The target was a bacterial OB-fold nucleic acid binding domain-containing protein.

Target sequence: MFIQIDQLKRIRTKNGQNMAFITLNDGLNNLDGVVFPDAYKKFEIYLNKTDTLIVKGKFEYRNNKKQLIINQIESVASFESNKLA

Starting antibody Fv, numbered sequentially along each chain: VH: DVQLQESGPSLVKPSQTLSLTCSVTGDSITGDYWSWIRKFPGNRLEYMGYVLDDEYTDYNPSLKSRISITRDTSKNQYYLDLNSVTTEDTATYYCANTDDGYWGQGTLVTVSA VL: DIVLTQSPATLSVTPGNSVSLSCRASQSVESSLHWYQQKSHESPRLLIKYASTRMSGIPSRFSGSGSGTDFTLSINSVETEDFGMYFCQQQLYLPYTFGGGTKLEIK

Modelled complex:
């Protein structure tokens, strides 16, 4: 999905790894998303930008709260480059 | 080709801990969901839980006091520990990535005195 | 917990005929419902994910439909290799749950 980051909260876990909670905007609605350490390590460079992003993940209800568990992030520019290759 | 294979004991005594290993080949286990599912006699399936990340697991509430699912990314393996087993825990245990439809062949674990 | 009720429990069919299997959820699972086939002494095989997306390598005679609480797996022109157990599974609410299954058998 194409999104912009409205808010980003970086957290350092007890094990010294980094992760993020993010509020996403898809042009219509705000969504709550989370980037756990494995994904954060792979895709953190995209979280430092204000560009429109493409994210992939899985919706899950935990404690009556719906959240997007994000496992892949690309910029629009990176996505267009990969299509041309 | 992604392949999963369960390993561990086929017989466990009551009150002991059931410990299983899932060995994954063909892809890295990082950044994805890795599950344990069991099938009881009578064809009932139970989703036991998953590990997504060292910081994110979920366990079936019926098992939460007894279950632990962990991983070792350097060995590309993940594990099930089920404490304090009874005969009601006798089942075929599967490791799986259910999002992509990858399943191990299953291992029958019998809990008997 | 989300309860998935599958009906019928057993479905007897002559090869060549078409069947529909029902899965009803106790509350909406949106489209996060998957269908599995399991034959004797085999691991579950994912047929359909997200209600209607057929997995690669699954014959086109299998199709899925529905959303919310009512879901259907359809098999056009059942073949002898199709006999076995069929399970639905939801993956929206924790804990994830399976239905009780439908046994598809030869008439």
């Amino acid at each position: 999905m194409f999104i912009q980051i409205d808010q980003l909260k970086r957290i350092r876990t007890k094990n010294g790894q980094n992760m993020a909670f993010i509020t996403l905007n898809d042009g219509l609605n705000n969504l709550d998303g989370v980037v756990f350490p494995d994904a954060y390590k792979k895709f953190e460079i995209y979280l430092n930008k204000t560009d429109t992003l493409i994210v992939k993940g899985k919706f899950e209800y935990r404690n009556n709260k719906k959240q997007l568990i994000i496992n892949q992030i690309e910029s629009v520019a990176s996505f267009e480059s990969n299509k041309l290759a | 080709d992604v392949q999963l294979q369960e390993s561990g004991p086929s017989l466990v005594k009551p009150s002991q801990t059931l410990s299983l290993t899932c060995s994954v080949t063909g892809d890295s286990i990082t950044g994805d969901y890795w599950s344990w599912i069991r099938k009881f006699p009578g064809n009932r399936l139970e989703y036991m839980g998953y590990v997504l990340d060292d910081e994110y697991t979920d366990y079936n509430p019926s098992l939460k006091s007894r279950i632990s699912i962990t991983r070792d990314t350097s060995k590309n393996q993940y594990y099930l520990d089920l404490n304090s087993v009874t005969t009601e825990d006798t089942a075929t245990y599967y490791c799986a990535n259910t999002d992509d439809g990858y399943w191990g062949q299953g291992t029958l674990v019998t809990v008997s005195a | 917990d989300i309860v998935l009720t599958q009906s019928p429990a057993t479905l007897s069919v002559t090869p060549g005929n078409s069947v529909s299997l029902s899965c009803r959820a106790s509350q909406s699972v949106e489209s996060s419902l998957h269908w599995y086939q399991q034959k004797s002494h085999e691991s579950p095989r994912l047929l359909i994910k997200y209600a209607s997306t057929r997995m690669s390598g699954i014959p086109s005679r299998f199709s899925g439909s529905g959303s919310g609480t009512d879901f259907t797996l359809s098999i056009n022109s059942v073949e002898t290799e199709d006999f076995g157990m069929y399970f639905c599974q939801q993956q929206l609410y924790l804990p994830y749950t399976f239905g009780g299954g439908t046994k598809l058998e030869i008439k």

All structures and binding outcomes here are predictions from modelled interfaces, not measurements.

## Mutant 1

Heavy-chain p.Leu52Tyr + light-chain p.Gln91Asp, compared with the starting design as template, left a large predicted advantage to the template. Leu52 in CDR-H2 had rested against target Phe36, and Gln91 in CDR-L3 had hydrogen-bonded to target Lys58. The mutant could not be placed reliably, so crowding by the larger tyrosine was only one possible cause.

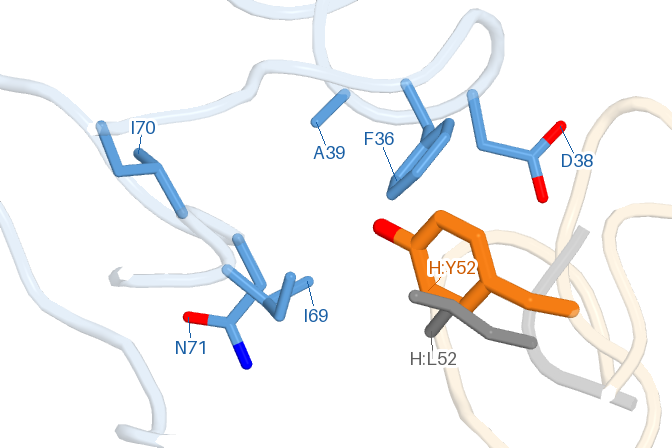
Heavy-chain p.Leu52Tyr is overlaid on the template's pose near target Phe36 and Ile69, with the old side chain gray, the new one orange and target residues blue. Each close-up shows one of several predicted models, with close polar atoms joined by dashes; a bond that most other predictions lack is treated as absent in the text.

## Mutant 2

Carrying heavy-chain p.Asp32Asn + p.Leu52Tyr, the binder was predicted to attach far less firmly. Asp32 in CDR-H1 had made no consistent contact. No dependable pose emerged, and the recurrence of Tyr52 suggested that the space beside target Phe36 suited the smaller leucine.

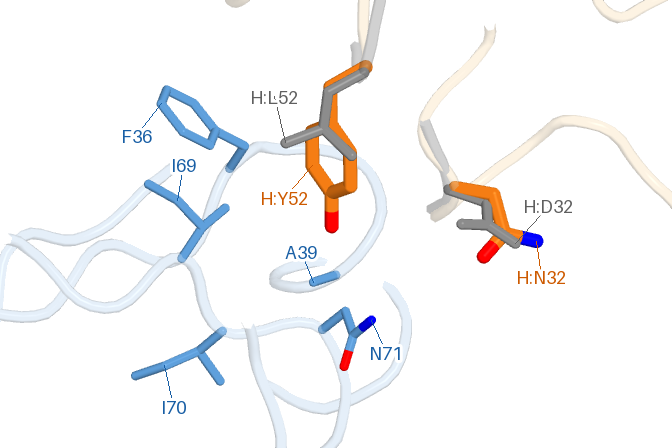
Heavy-chain p.Asp32Asn + p.Leu52Tyr are overlaid on the template's pose near target Phe36 and Ile69.

## Mutant 3

Heavy-chain p.Glu55Asn + light-chain p.Leu94Met sent predicted binding sharply down. Glu55 in CDR-H2 had hydrogen-bonded to target Thr13 and Asn15, while Leu94 in CDR-L3 had lain against target Glu60 and Arg62. The shorter, neutral asparagine may have missed those hydrogen bonds, though the mutant's position was too uncertain to tell.

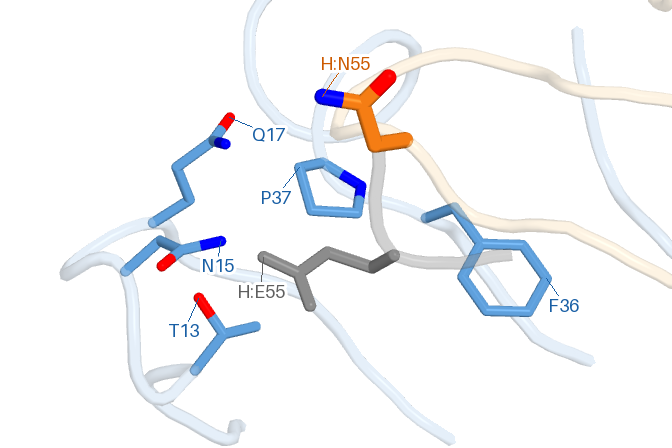
Heavy-chain p.Glu55Asn is overlaid on the template's pose near target Thr13 and Asn15.

## Mutant 4

The predicted outcome of heavy-chain p.Gly31Arg + p.Asp53Leu was a large loss of binding. Gly31 in CDR-H1 had bonded to target Asp38 through its backbone. Asp53 in CDR-H2 had nestled against target Phe36, Pro37 and Asp38, hydrogen-bonding to the Asp38 backbone despite the like charges. Leucine's side chain cannot make that bond and arginine added bulk, but no credible complex emerged to separate these effects.

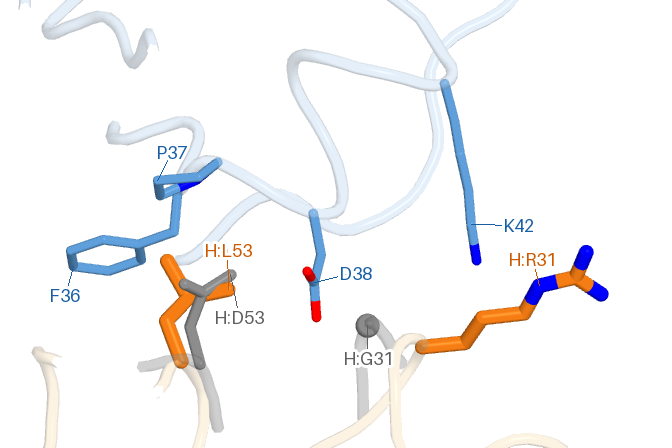
Heavy-chain p.Gly31Arg + p.Asp53Leu are overlaid on the template's pose near target Pro37 and Asp38.

## Mutant 5

With heavy-chain p.Tyr33Phe + p.Glu55Gly, the predicted hold on the target was much looser. Tyr33 in CDR-H1 had leaned on target Lys58. Phenylalanine kept the ring, whereas glycine removed the whole side chain that had reached target Thr13, Asn15 and Pro37. Glycine was the likelier cause, although the binding mode remained unresolved.

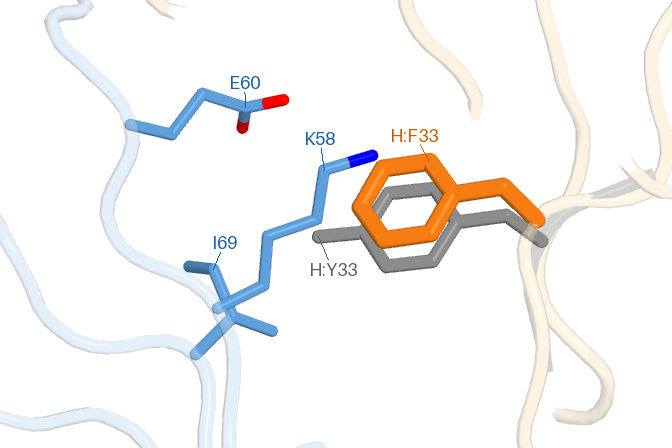
Heavy-chain p.Tyr33Phe is overlaid on the template's pose near target Lys58, Glu60 and Ile69.

## Mutant 6

Heavy-chain p.Tyr56Glu + light-chain p.Gln91Tyr gave the template a wide predicted advantage. Tyr56 in CDR-H2 had covered target Phe36, Arg62 and Ile69 and hydrogen-bonded to target Glu60 and Arg62. The mutant had no trustworthy pose. Glutamate plausibly sacrificed that packing and repelled Glu60, while Tyr91 may have crowded target Lys58.

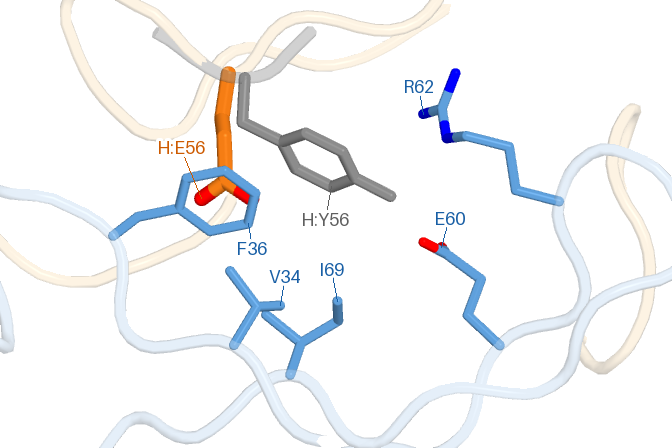
Heavy-chain p.Tyr56Glu is overlaid on the template's pose near target Phe36, Glu60 and Arg62.

## Mutant 7

Carrying light-chain p.Tyr93Ser + p.Tyr96Asp, the binder was expected to attach much more weakly. In CDR-L3, Tyr93 had rested on target Tyr61, and Tyr96 had hydrogen-bonded to target Lys58 and Glu60. The model could not settle on a placement, perhaps because two rings were lost and an acid was introduced near Glu60.

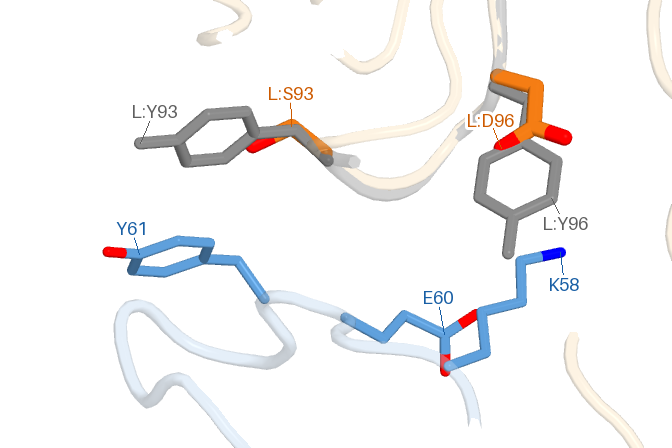
Light-chain p.Tyr93Ser + p.Tyr96Asp are overlaid on the template's pose near target Lys58, Glu60 and Tyr61.

## Mutant 8

Heavy-chain p.Tyr56Asn + light-chain p.Tyr93Leu brought predicted binding far below the template's. The new contacts could not be established. Asparagine is uncharged, so repulsion from target Glu60 could not explain both substitutions at 56. Loss of the broad aromatic surface fitted both, though the other edit in each pair may have contributed.

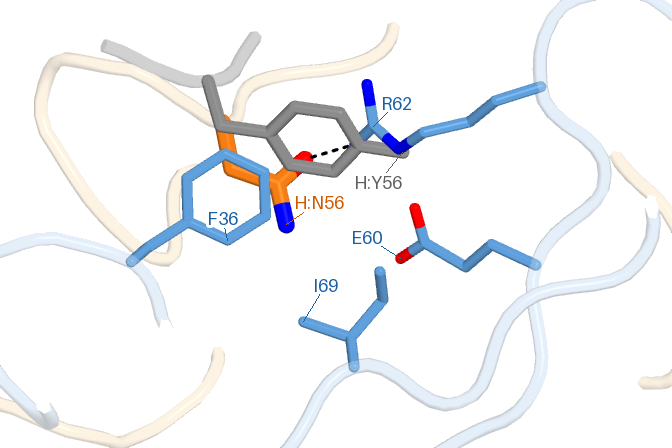
Heavy-chain p.Tyr56Asn is shown near target Phe36, Glu60, Arg62 and Ile69.

## Mutant 9

The computed outcome of heavy-chain p.Tyr50Val + p.Asp53Glu was a severe loss of binding. Tyr50 in CDR-H2 had hydrogen-bonded to target Glu60, which valine's side chain cannot do. Glu53 kept the charge but may have been too long for the backbone bond to target Asp38. No reliable pose was available to check either idea.

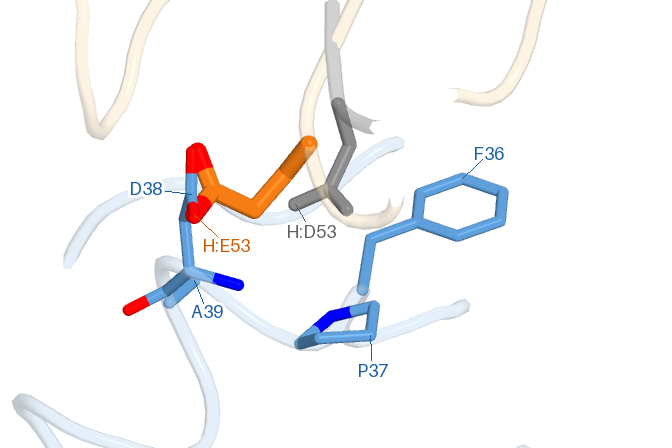
Heavy-chain p.Asp53Glu is overlaid on the template's pose near target Phe36, Pro37 and Asp38.

## Mutant 10

With heavy-chain p.Glu55Gly + p.Asp58Leu, the modelled hold was far looser. Asp58 in CDR-H2 had formed a salt bridge with target Arg62. The pair stripped two acidic side chains from one loop, and the resulting loss of polar contacts may explain why the placement became uncertain.

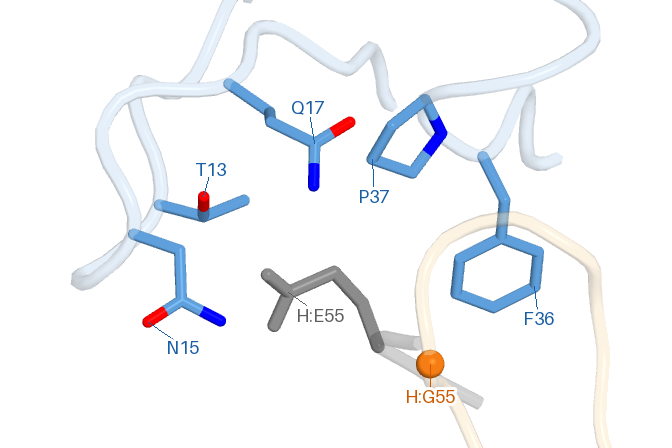
Heavy-chain p.Glu55Gly is overlaid on the template's pose near target Thr13, Asn15 and Pro37.

## Mutant 11

Heavy-chain p.Gly31Asn + p.Asp53Lys left the predicted advantage heavily with the template. Both positions had bonded to target Asp38, and lysine offered an opposite charge, yet no convincing complex formed in the model. The short aspartate's fit may have mattered more than charge, although Asn31 was not tested separately.

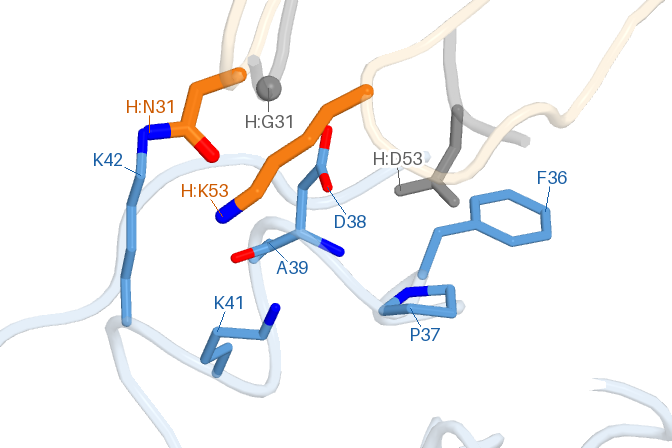
Heavy-chain p.Gly31Asn + p.Asp53Lys are overlaid on the template's pose near target Asp38 and Ala39.

## Mutant 12

Carrying heavy-chain p.Thr57Ile + light-chain p.Leu94Arg, the binder was predicted to attach more firmly, and this mutant became the template. Arg94 lay against target Glu60 and Arg62, as leucine had, and light-chain Tyr96 gained packing against Glu60.

There were apparent costs. Ile57 in CDR-H2 lost threonine's backbone hydrogen bond to target Arg62, heavy-chain Asp58 lost its salt bridge to the same residue, and Arg94 put a like charge beside it. Attraction between Arg94 and Glu60 may have helped, but the contacts did not clearly explain the gain.

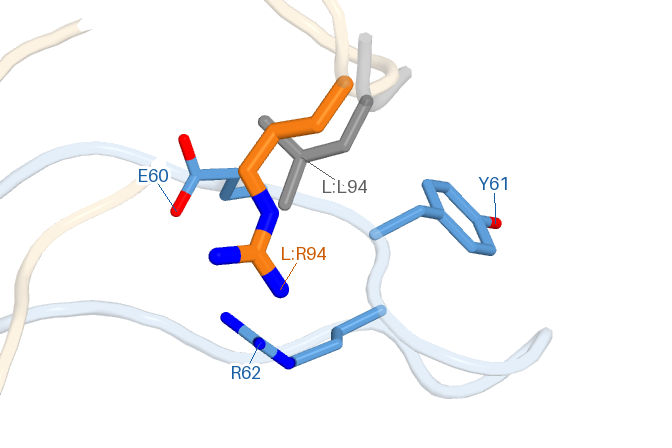
Light-chain p.Leu94Arg is shown near target Glu60, Tyr61 and Arg62.

## Mutant 13

Heavy-chain p.Gly31Asn + p.Tyr33Trp raised predicted binding over the new template and were carried forward. In that template, Gly31 had only grazed target Asp38 and Asn71. Asn31 hydrogen-bonded to both through its backbone, bonded to the backbone of Asn71, and packed against target Ala39 and Asn71. The larger ring of Trp33 kept the contact with target Lys58 and extended to Ile69 and Asn71. Light-chain Arg94 also gained a salt bridge to target Glu60.

The pair seemed to fill unused space, though neither edit could take sole credit. The tolerance of Asn31 here pointed to Lys53 as the problem in mutant 11.

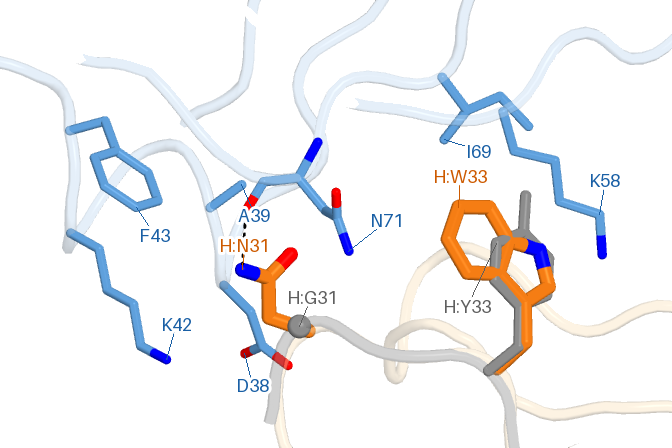
Heavy-chain p.Gly31Asn + p.Tyr33Trp are shown near target Asp38, Ala39, Lys58, Ile69 and Asn71.

## Mutant 14

The predicted outcome of heavy-chain p.Asp53Ser + p.Glu55Leu was a loss of binding. Ser53 only skimmed target Phe36, Pro37 and Asp38 and lost the hydrogen bond to the Asp38 backbone. Leu55 still touched target Thr13 and Pro37 but could not hydrogen-bond to Thr13 or Asn15. Packing against Asp38 shifted from heavy-chain Thr30 to Asn31. Relieving the like-charge pairing apparently did not repay the lost contacts.

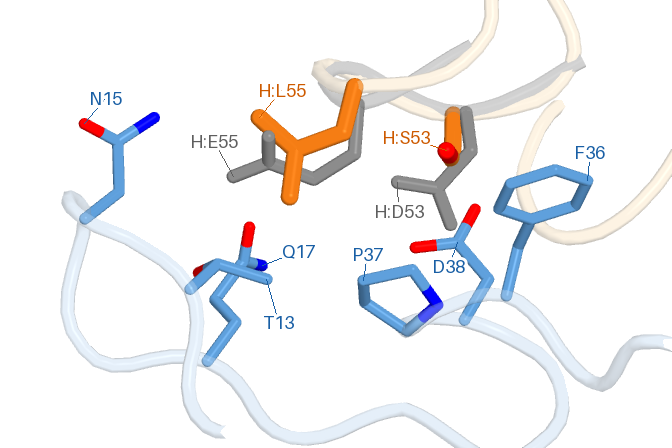
Heavy-chain p.Asp53Ser + p.Glu55Leu are shown near target Thr13, Asn15, Pro37 and Asp38.

## Mutant 15

With heavy-chain p.Asp53Ile + light-chain p.Glu30Ile, the predicted hold was much looser. Glu30 in CDR-L1 had formed a salt bridge with target Lys66. Isoleucine side chains could supply neither that bridge nor the hydrogen bond to the target Asp38 backbone, a plausible reason why no dependable pose was found.

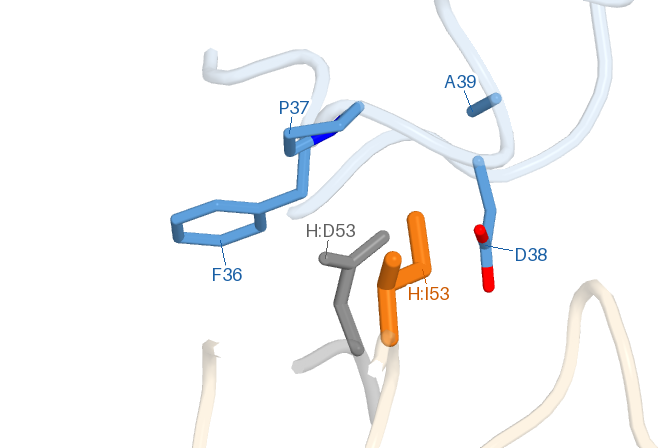
Heavy-chain p.Asp53Ile is overlaid on the template's pose near target Phe36, Pro37 and Asp38.

## Mutant 16

Heavy-chain p.Asn31Met + light-chain p.Arg94Glu gave the predicted advantage to the template. Met31 lay against target Asp38, Ala39 and Lys42, but of asparagine's hydrogen bonds it kept only the one from its own backbone to target Asn71. Glu94 formed a salt bridge with target Arg62 in place of arginine's bridge to Glu60, and now set a like charge beside Glu60. Light-chain Tyr96 lost its packing on Glu60, while heavy-chain Tyr56 gained a hydrogen bond to target Gln67. Pairing with Glu60 may have been worth more than pairing with Arg62, but Met31 could equally explain the decline.

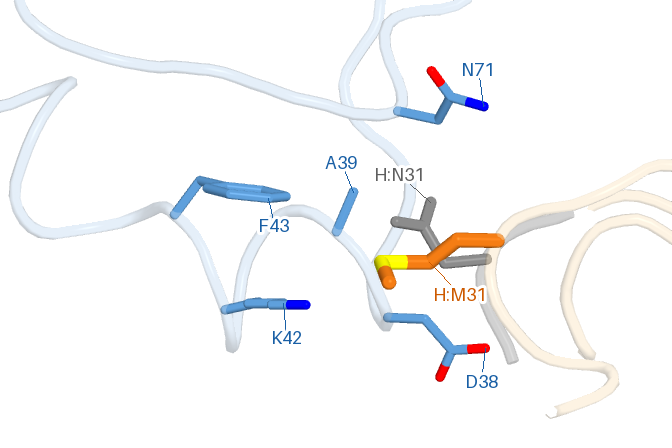
Heavy-chain p.Asn31Met is shown near target Asp38, Ala39, Lys42 and Asn71.

## Mutant 17

Carrying heavy-chain p.Glu55Gly + light-chain p.Tyr93Arg, the binder was predicted to attach far less firmly. Glycine again removed the side chain that bonded to target Thr13 and Asn15, and arginine replaced the ring beside target Tyr61. Either could have mattered, as the mutant's placement was unreliable.

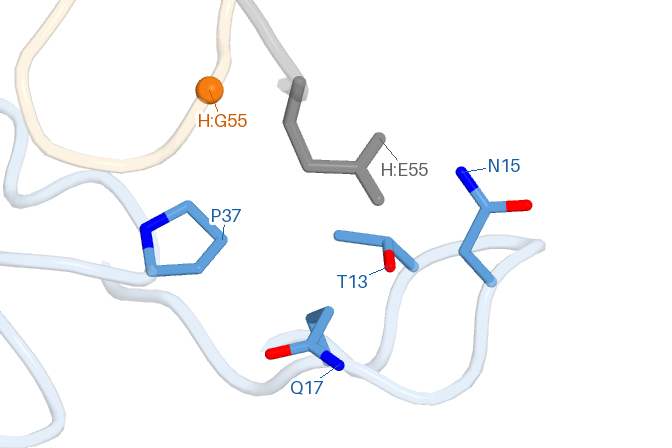
Heavy-chain p.Glu55Gly is overlaid on the template's pose near target Thr13, Asn15 and Pro37.

## What the predictions favored

The best design was mutant 13, carrying heavy-chain p.Gly31Asn + p.Tyr33Trp + p.Thr57Ile and light-chain p.Leu94Arg. It was predicted to bind far better than the starting design, with a moderately confident interface.

Final sequence: VH: DVQLQESGPSLVKPSQTLSLTCSVTGDSITNDWWSWIRKFPGNRLEYMGYVLDDEYIDYNPSLKSRISITRDTSKNQYYLDLNSVTTEDTATYYCANTDDGYWGQGTLVTVSA VL: DIVLTQSPATLSVTPGNSVSLSCRASQSVESSLHWYQQKSHESPRLLIKYASTRMSGIPSRFSGSGSGTDFTLSINSVETEDFGMYFCQQQLYRPYTFGGGTKLEIK

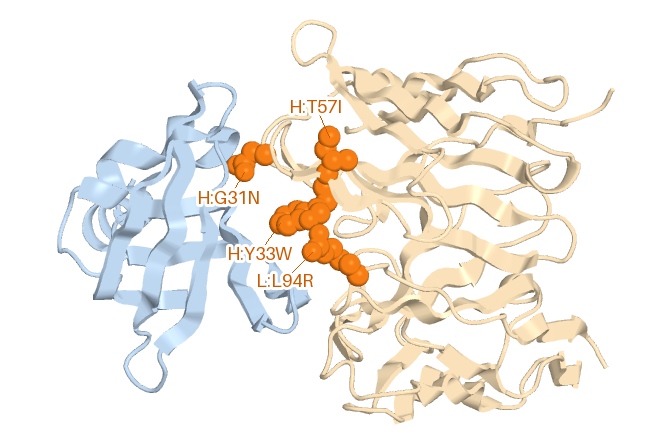
The whole final complex is shown with the target pale blue, the binder pale orange and the side chains that differ from the start as orange spheres.

Because every mutant paired two edits, preferences at single positions remained inferences. On the heavy chain, the predictions favored a small hydrogen-bonding asparagine at 31 and a large aromatic at 33, together covering target Asp38, Ala39, Lys58, Ile69 and Asn71. They favored keeping Leu52 and Tyr56 against target Phe36, the short Asp53 at the target Asp38 backbone, and the longer Glu55 reaching target Thr13 and Asn15.

Target Glu60 appeared to want hydrogen-bond donors and positive charge, supplied by heavy-chain Tyr50 and Tyr56 and light-chain Arg94 and Tyr96. Light-chain Leu92 and Tyr93 provided packing against target Tyr61. Three further salt bridges persisted, from heavy-chain Arg71 to target Asp38, heavy-chain Asp99 to target Lys58, and light-chain Glu30 to target Lys66.

The predictions argued against swapping the contacting tyrosines for non-aromatic residues, enlarging heavy-chain Leu52 to tyrosine, or placing acids beside target Glu60. They also disfavored every replacement tried for heavy-chain Asp53 and Glu55, even though Asp53 sat beside a like charge.